An exposed isoleucine on a short helix marked this site on ribulose-phosphate 3-epimerase from Candidatus Roizmanbacteria. An 87-residue helical minibinder was modelled against it. All structures and effects described here came from computer prediction, not measurement.

Target: MMKVAPTLLAYTDQELTQQFSSLRPYFDQFQVDIQDGKFITNRTVSLHEYLSHFSSFDNKQIKKYLFDFHYQTLSYEEDMETLWRRRENIQIGIHLIHYSLKPDFENLKKMYPDFSFGLVLNPEDSVEQLTINYNLQTVDGVQIMSIHPGPQGTPFMPETLTKIEQLRQIDYRSEIYLDGGINLDTLPVIKKQTHTPNFLCIGSYLTKSSNISVDVQKLNEELSA

Starting binder: MSREERREEIRRRLRKRAKKRGKELKEEMMEFFAKRGGSPAEQIEALEKILYKHLKYAANFTPEQKEDARELIKVKEKLEAELKAQQ

The two are predicted to dock like this:
Amino acid sequence: MMKVAPTLLAYTDQELTQQFSSLRPYFDQFQVDIQDGKFITNRTVSLHEYLSHFSSFDNKQIKKYLFDFHYQTLSYEEDMETLWRRRENIQIGIHLIHYSLKPDFENLKKMYPDFSFGLVLNPEDSVEQLTINYNLQTVDGVQIMSIHPGPQGTPFMPETLTKIEQLRQIDYRSEIYLDGGINLDTLPVIKKQTHTPNFLCIGSYLTKSSNISVDVQKLNEELSA
Amino acid sequence: MSREERREEIRRRLRKRAKKRGKELKEEMMEFFAKRGGSPAEQIEALEKILYKHLKYAANFTPEQKEDARELIKVKEKLEAELKAQQ
């Protein structure tokens, strides 16, 4: 059964506060987007601003939530070092780095042995080429982008779903995340796949909702059907 | 067996399987090119059968075997582009 990890994609501290406060009654796992304005045109609040907001909660409150991190930044190693030093303060899930940045997972796992690391495939990235360049048994998760990232926003690209089938066909058993354009119109297309992702990273459908309790209910009904 | 000894044994098994699988990939690649025919869709299907038998071992291929796999992938990508352009 597919699980939802809402995307925290905040361009201001006010947006961060609004997104987290509106969603945390309904979800206990989030994907935090960090964008530096260099790897990608948009610039989110920094990791420090995300962590400052999370630190405003006491330990019992904040430890209810698991945070995955989606790095759209050239400085992902600096952010990982910050998270490593603060790893006892929040629950950290998977660190997702774009395949195009060619992360060195052997080195990263040596530096941060308790962290989990995964790869993000843009629409143009190939599963077949990925399997030559990475030993997938050492990759803790793969995120498939179903849109081109960026401010222009492209429509949902159903052809990217083929990558889920490709990964399962080569016996990839770890977590698969799907991110981009997920809503009540695209969910039926995702559900038709022989294999579905483990996680749905849902952004604007949730963060731009005018009635979050209704929209969460509709989402849950669609996932249960 | 220690954790490190178990890891070394797993790596050794993977390399041994990869060496054999890379040789099989090369043989199947040579057969594909020698007999190459059929529609773009039929060729794509044949290439996928070759690739997906061996891809999970490809990270442990020798550099030459990785290049064999890359060549097959490039041929498949060209055929996919041709098929898409016809639609």

That isoleucine, the target's I132, lay against binder residues A58, K66, A69, R70 and I73. Nearby, the target's E128 took a hydrogen bond from binder Y52 and formed a salt bridge with binder K76. Each new design added substitutions to the best so far, called the working design.

The first design introduced R3K in helix 1 and D68N in helix 3, where neither original residue touched the target steadily. Predicted binding was stronger than at the start. K3 hydrogen-bonded to the target's S116, while N68 made no lasting contact. The new bond or the lost negative charge may have helped, and both substitutions entered the working design.

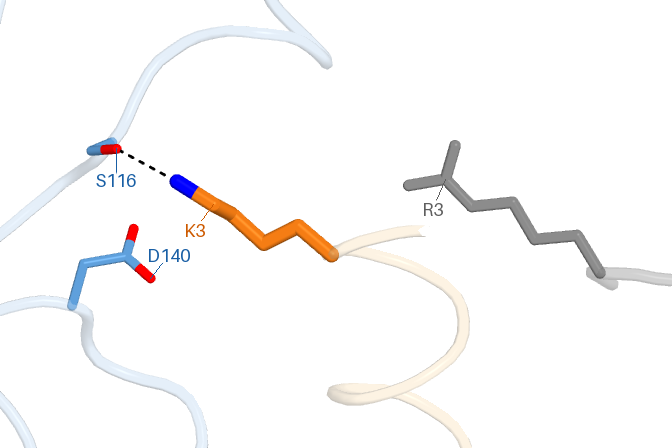
R3K near target S116 and D140, with the old binder laid onto the new pose (old side chain gray, new orange, target residues blue). In every panel, a dashed line is a polar contact in that particular model; the text follows the consensus of the predictions, so the two can differ.

K56D reversed a helix 2 charge that now paired with the target's D171, while I73M replaced a helix 3 residue resting against target E128 and Q129. The outcome was a large predicted loss of binding. No reliable complex emerged. An aspartate facing D171 would probably be repelled, although the flexible methionine could also have contributed.

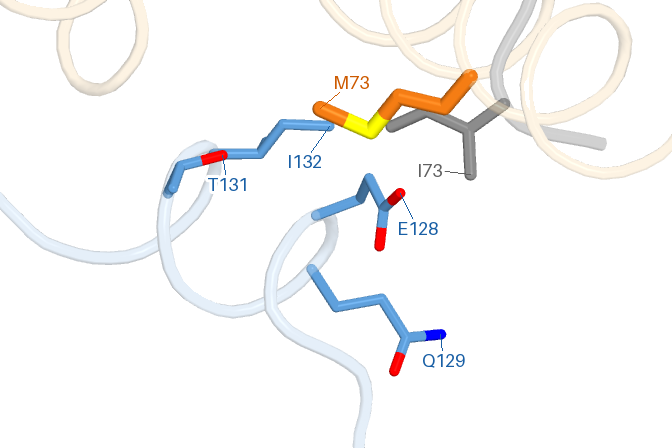
I73M beside target E128, Q129, T131 and I132.

K56M removed the same salt bridge, and E77D shortened a helix 3 acid close to the target's similarly charged E128. This variant was expected to associate much less readily than the working design. M56 lay against target L136 and Q137, and D77 remained near E128. The binder had apparently given up an attraction while keeping a repulsion.

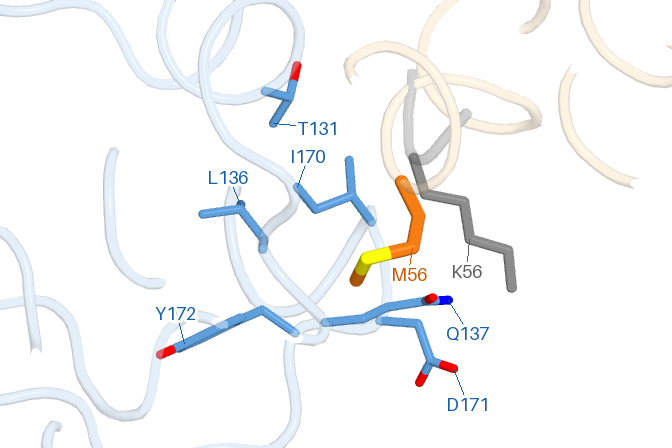
K56M among target T131, L136, Q137, I170, D171 and Y172.

The next design combined K3R, L14T, K56Y and R70H. The old residues had contacted, respectively, target S116, Q137, D171, and both I132 and N133. The model estimated essentially unchanged binding, and the substitutions were not kept. R3 grazed target P113, T14 hydrogen-bonded to Q137, and Y56 lay against L136, Q137 and D171. H70 touched only I132, which binder A69 no longer reached. The salt bridge was therefore dispensable here, perhaps because the broad ring or T14 compensated.

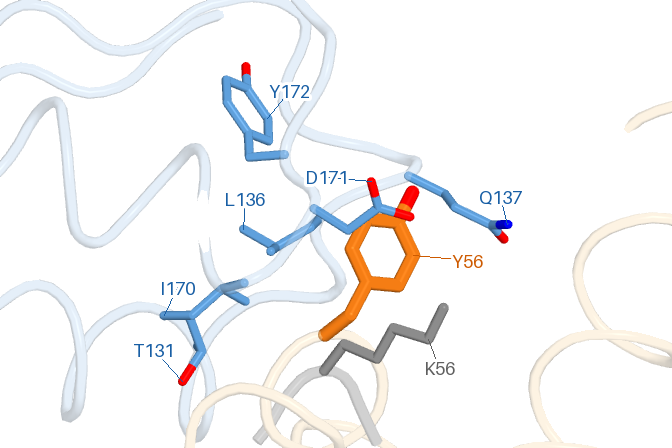
K56Y among target T131, L136, Q137, I170, D171 and Y172.

K66E and R70H changed helix 3 residues flanking the target's I132, with R70 also bonding to N133. Against the working design, predicted binding was far weaker. The binder found no dependable placement. Since R70H had been tolerated in other company, suspicion fell on K66E, which put a shorter, acidic side chain beside a hydrophobic one.

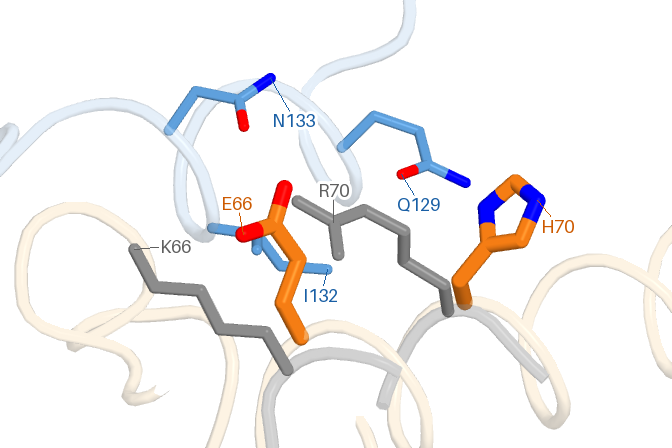
R70H and K66E near target Q129, I132 and N133, with the variant laid onto the earlier design's pose.

L55F enlarged a helix 2 leucine touching target E128 and I170, and R70E reversed the charge beside I132 and N133. The computed outcome was a large loss of binding. F55 met E128, T131 and I132, while E70 kept I132 but lost the bond to N133. H70 had lost that bond without net harm, so ring bulk or the added acid seemed likelier causes.

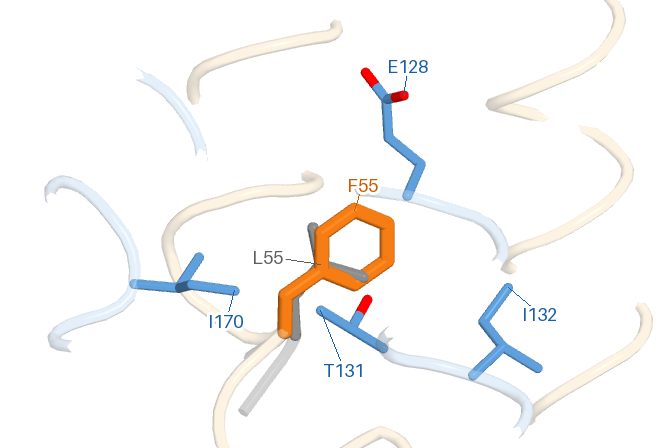
L55F beside target E128, T131, I132 and I170.

R7M removed a helix 1 arginine that paired with target D140 and touched K109 and T138, while A58L enlarged a helix 2 alanine against I132. The variant was predicted to associate far less readily, and its position on the target was uncertain. Leucine may have crowded a close fit, or the salt bridge may have been missed.

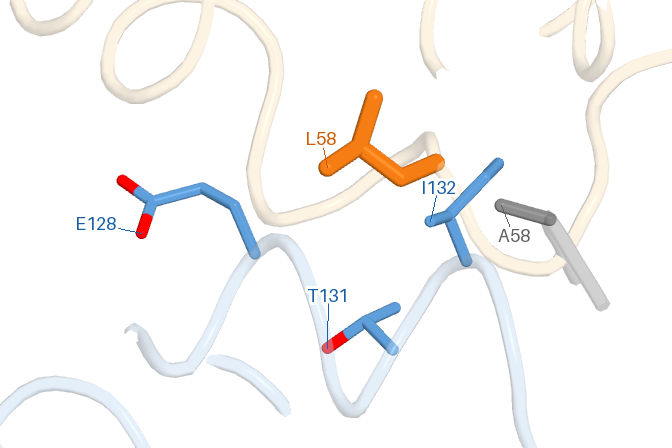
A58L beside target E128, T131 and I132.

Y52L replaced the helix 2 tyrosine that bonded to target E128 and also touched Q166, Q169 and I170. It came with A69S, in helix 3 against I132. The model estimated sharply diminished binding. L52 retained only Q169 and I170, and binder L55 left I170, although K76 drew against E128 and S69 still met I132. Leucine lacks tyrosine's reach and hydroxyl, which plausibly explained much of the loss.

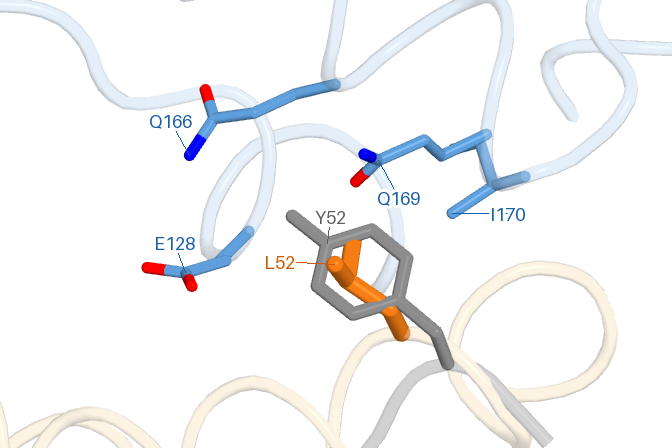
Y52L beside target E128, Q166, Q169 and I170.

R7Q, L55N, A69N and E77D then altered the binder's salt bridge to D140, its contact with E128 and I170, its contact with I132, and its acid near E128. Predicted binding was much weaker than the working design's, with no trustworthy arrangement of the chains. Polar amides are costly to bury in place of hydrophobic groups, but no single cause could be isolated.

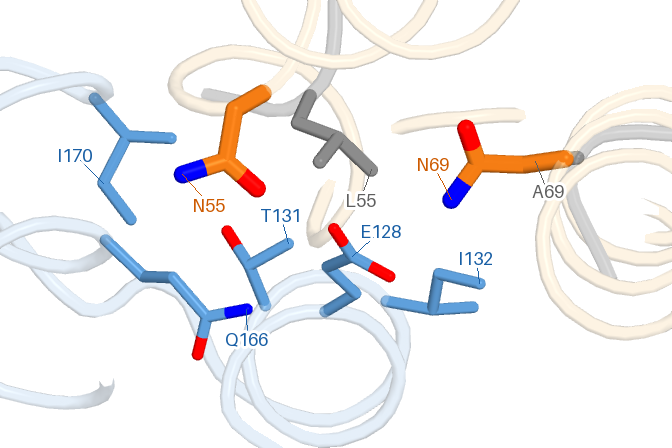
L55N and A69N near target E128, T131, I132, Q166 and I170, with the variant laid onto the earlier design's pose.

A59S changed a loop alanine that touched target Y134 and N135 and bonded backbone to backbone with T131. K76R changed the helix 3 partner of E128. The outcome was a steep fall in predicted binding. Both the backbone bond and the salt bridge survived, but S59 lost Y134 and binder L55 lost I170. Thinner hydrophobic contact may have mattered, though these modest shifts hardly explained so large an effect.

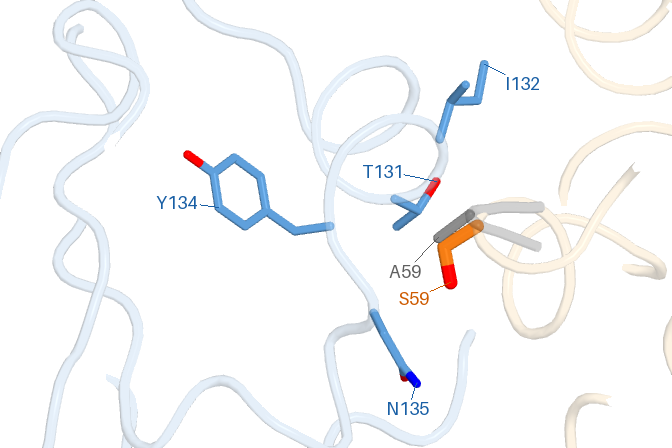
A59S beside target T131, I132, Y134 and N135.

N60D altered a loop residue hydrogen-bonded to the target's N135, and K76L removed the salt bridge to E128. This variant was expected to associate much less readily, and no convincing complex formed in the model. Leucine cannot balance E128's charge, and aspartate cannot donate a hydrogen bond as asparagine does, so either might have been responsible.

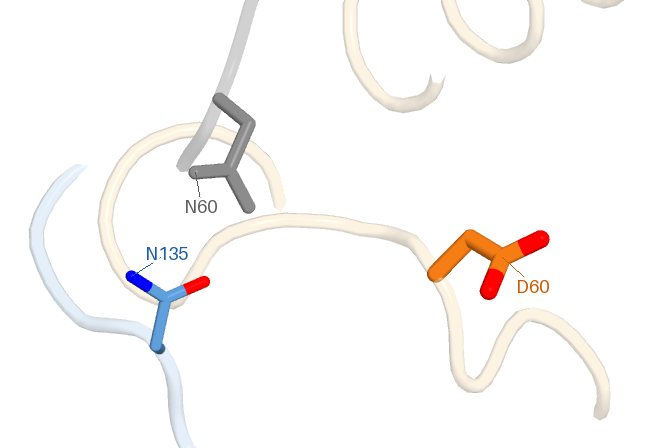
N60D near target N135, with the variant laid onto the earlier design's pose.

K3E, Y52A, L55F and A58L came together. K3 had bonded to target S116, while the helix 2 residues had covered E128, I132, Q166, Q169 and I170. The model estimated greatly reduced binding and could not place the binder reliably. Removing the tyrosine ring while enlarging its neighbors probably spoiled the fit of helix 2.

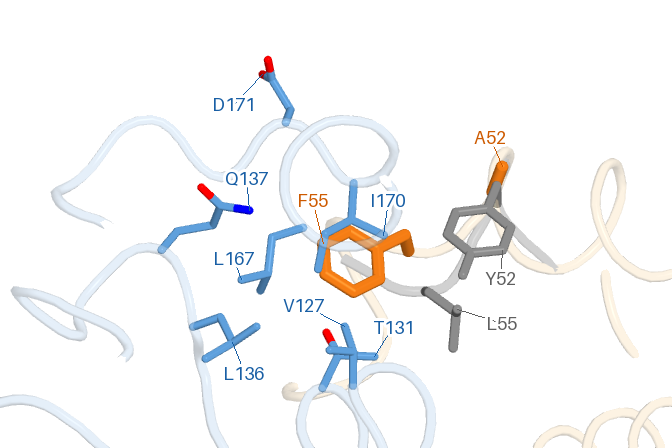
L55F and Y52A near target V127, T131, L136, Q137, L167, I170 and D171, with the variant laid onto the earlier design's pose.

L55E put an acid where leucine had touched target E128 and I170, and E77Q neutralized the binder's acid near E128. Compared with the working design, computed binding was far weaker. The docking was unresolved. Any relief at position 77 was presumably outweighed by a new, more buried charge beside E128.

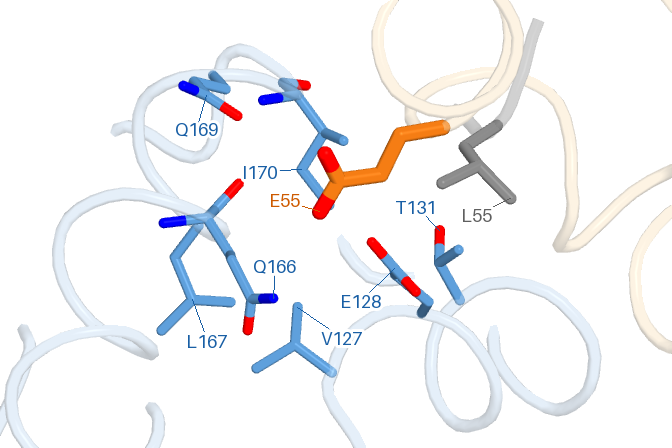
L55E near target V127, E128, T131, Q166, L167, Q169 and I170, with the variant laid onto the earlier design's pose.

Another design carried R11K, L55A, A59F and R70Q. In helix 1, R11 had paired with target E106 while lying near the positive K109. L55 had touched E128 and I170, A59 the stretch at T131, Y134 and N135, and R70 both I132 and N133.

The outcome was a predicted gain in binding, and all four substitutions joined the working design. The binder shifted, bringing A55 and A58 against target T131. F59 kept the backbone bond and spread over N133, Y134 and N135. Q70 bonded to Q129 while still touching I132, and K11 had no steady partner. Binder Y52 traded Q169 and I170 for V127 and a bond to the backbone of E128. The small alanine may have let helix 2 settle as the phenylalanine covered the target's loop, but neither was tested alone.

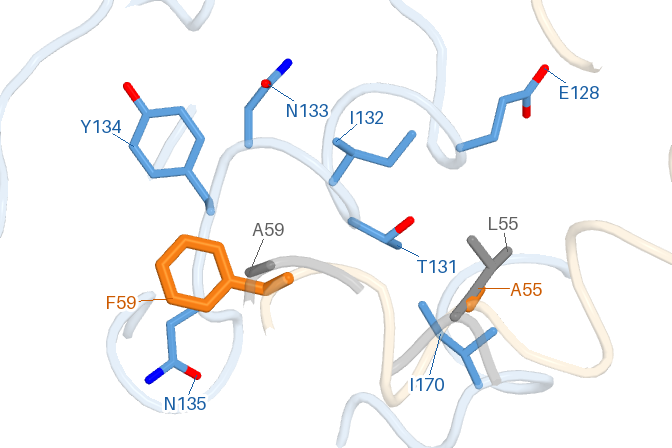
A59F and L55A among target E128, T131, I132, N133, Y134, N135 and I170.

R13E in helix 1 and E67Q in helix 3 changed residues without steady target contacts. The variant was predicted to associate about as readily as the working design, which stayed as it was. Neither new residue engaged the target, which probably explained why their charges mattered little.

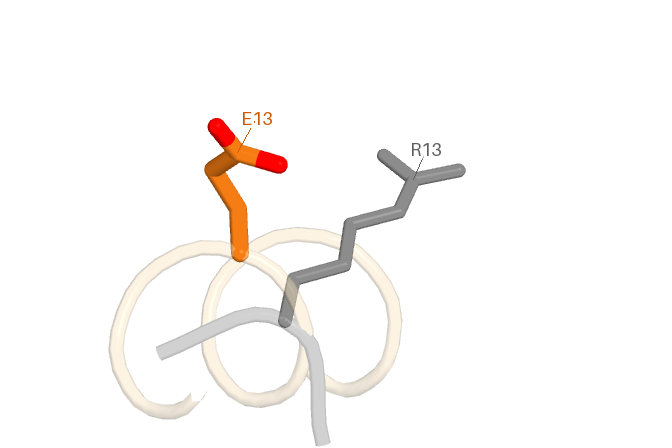
R13E, with no target residue close enough to be drawn.

K56H replaced the partner of the target's D171, and A58S added a hydroxyl against T131 and I132. The model estimated much diminished binding. H56 bonded to the backbone of I170, and S58 bonded to T131. Binder Y52 moved back toward I170, losing V127 and its bond to the backbone of E128, while binder L51 and the acidic E48 approached E128. The new hydrogen bonds apparently could not repay the lost salt bridge and altered seating.

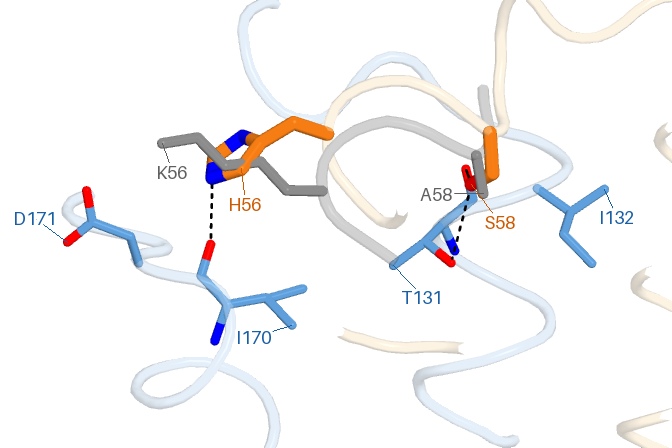
A58S and K56H beside target T131, I132, I170 and D171.

K56R, K66L, I73T and K76Q changed the binder's contacts with D171, with I132, with E128 and Q129, and with E128's charge, respectively. Predicted binding was far weaker, and no credible complex was found. Arginine preserved the charge at 56, so lost packing and charge pairing around E128 were plausible causes, though unproven.

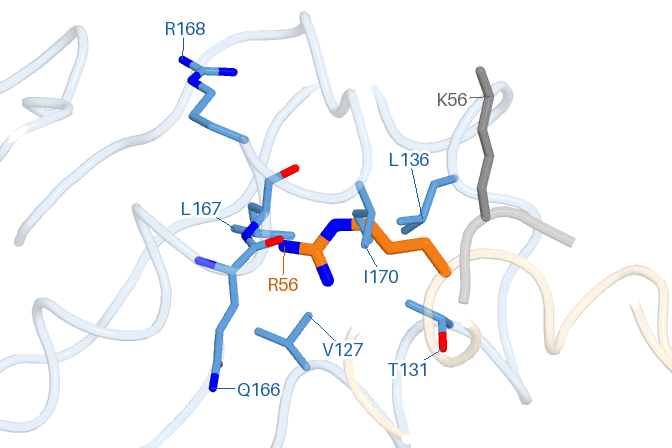
K56R near target V127, T131, L136, Q166, L167, R168 and I170, with the variant laid onto the earlier design's pose.

The best design overall carried R3K, R11K, L55A, A59F, D68N and R70Q. It was predicted to bind far better than the starting binder, with a confidently modelled interface.

Final binder: MSKEERREEIKRRLRKRAKKRGKELKEEMMEFFAKRGGSPAEQIEALEKILYKHAKYAFNFTPEQKENAQELIKVKEKLEAELKAQQ

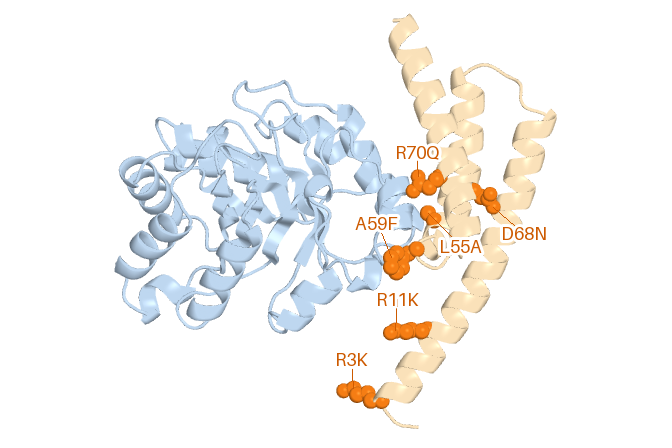
The whole final complex, with the target pale blue, the binder pale orange and side chains that differ from the start as orange spheres.

Because substitutions always came in groups, the lesson for each position remained an inference. The predictions favored enclosing the target's I132 with small alanines at binder positions 58 and 69 and the longer side chains of K66 and Q70, the latter also bonding to Q129. Around the target's E128, they favored tyrosine at 52 for packing and hydrogen bonds, a hydrophobic isoleucine at 73 and lysine at 76. Lysine at 56 suited target D171, although tyrosine was tolerated in one combination. A small residue at 55 together with an aromatic one at 59 suited T131 and the loop beyond it.

The predictions argued against new acids at binder positions 55, 56, 66 and 70, added bulk at 55 or 58, polar replacements for the alanines beside I132, and loss of the Y52 ring or the K76 charge.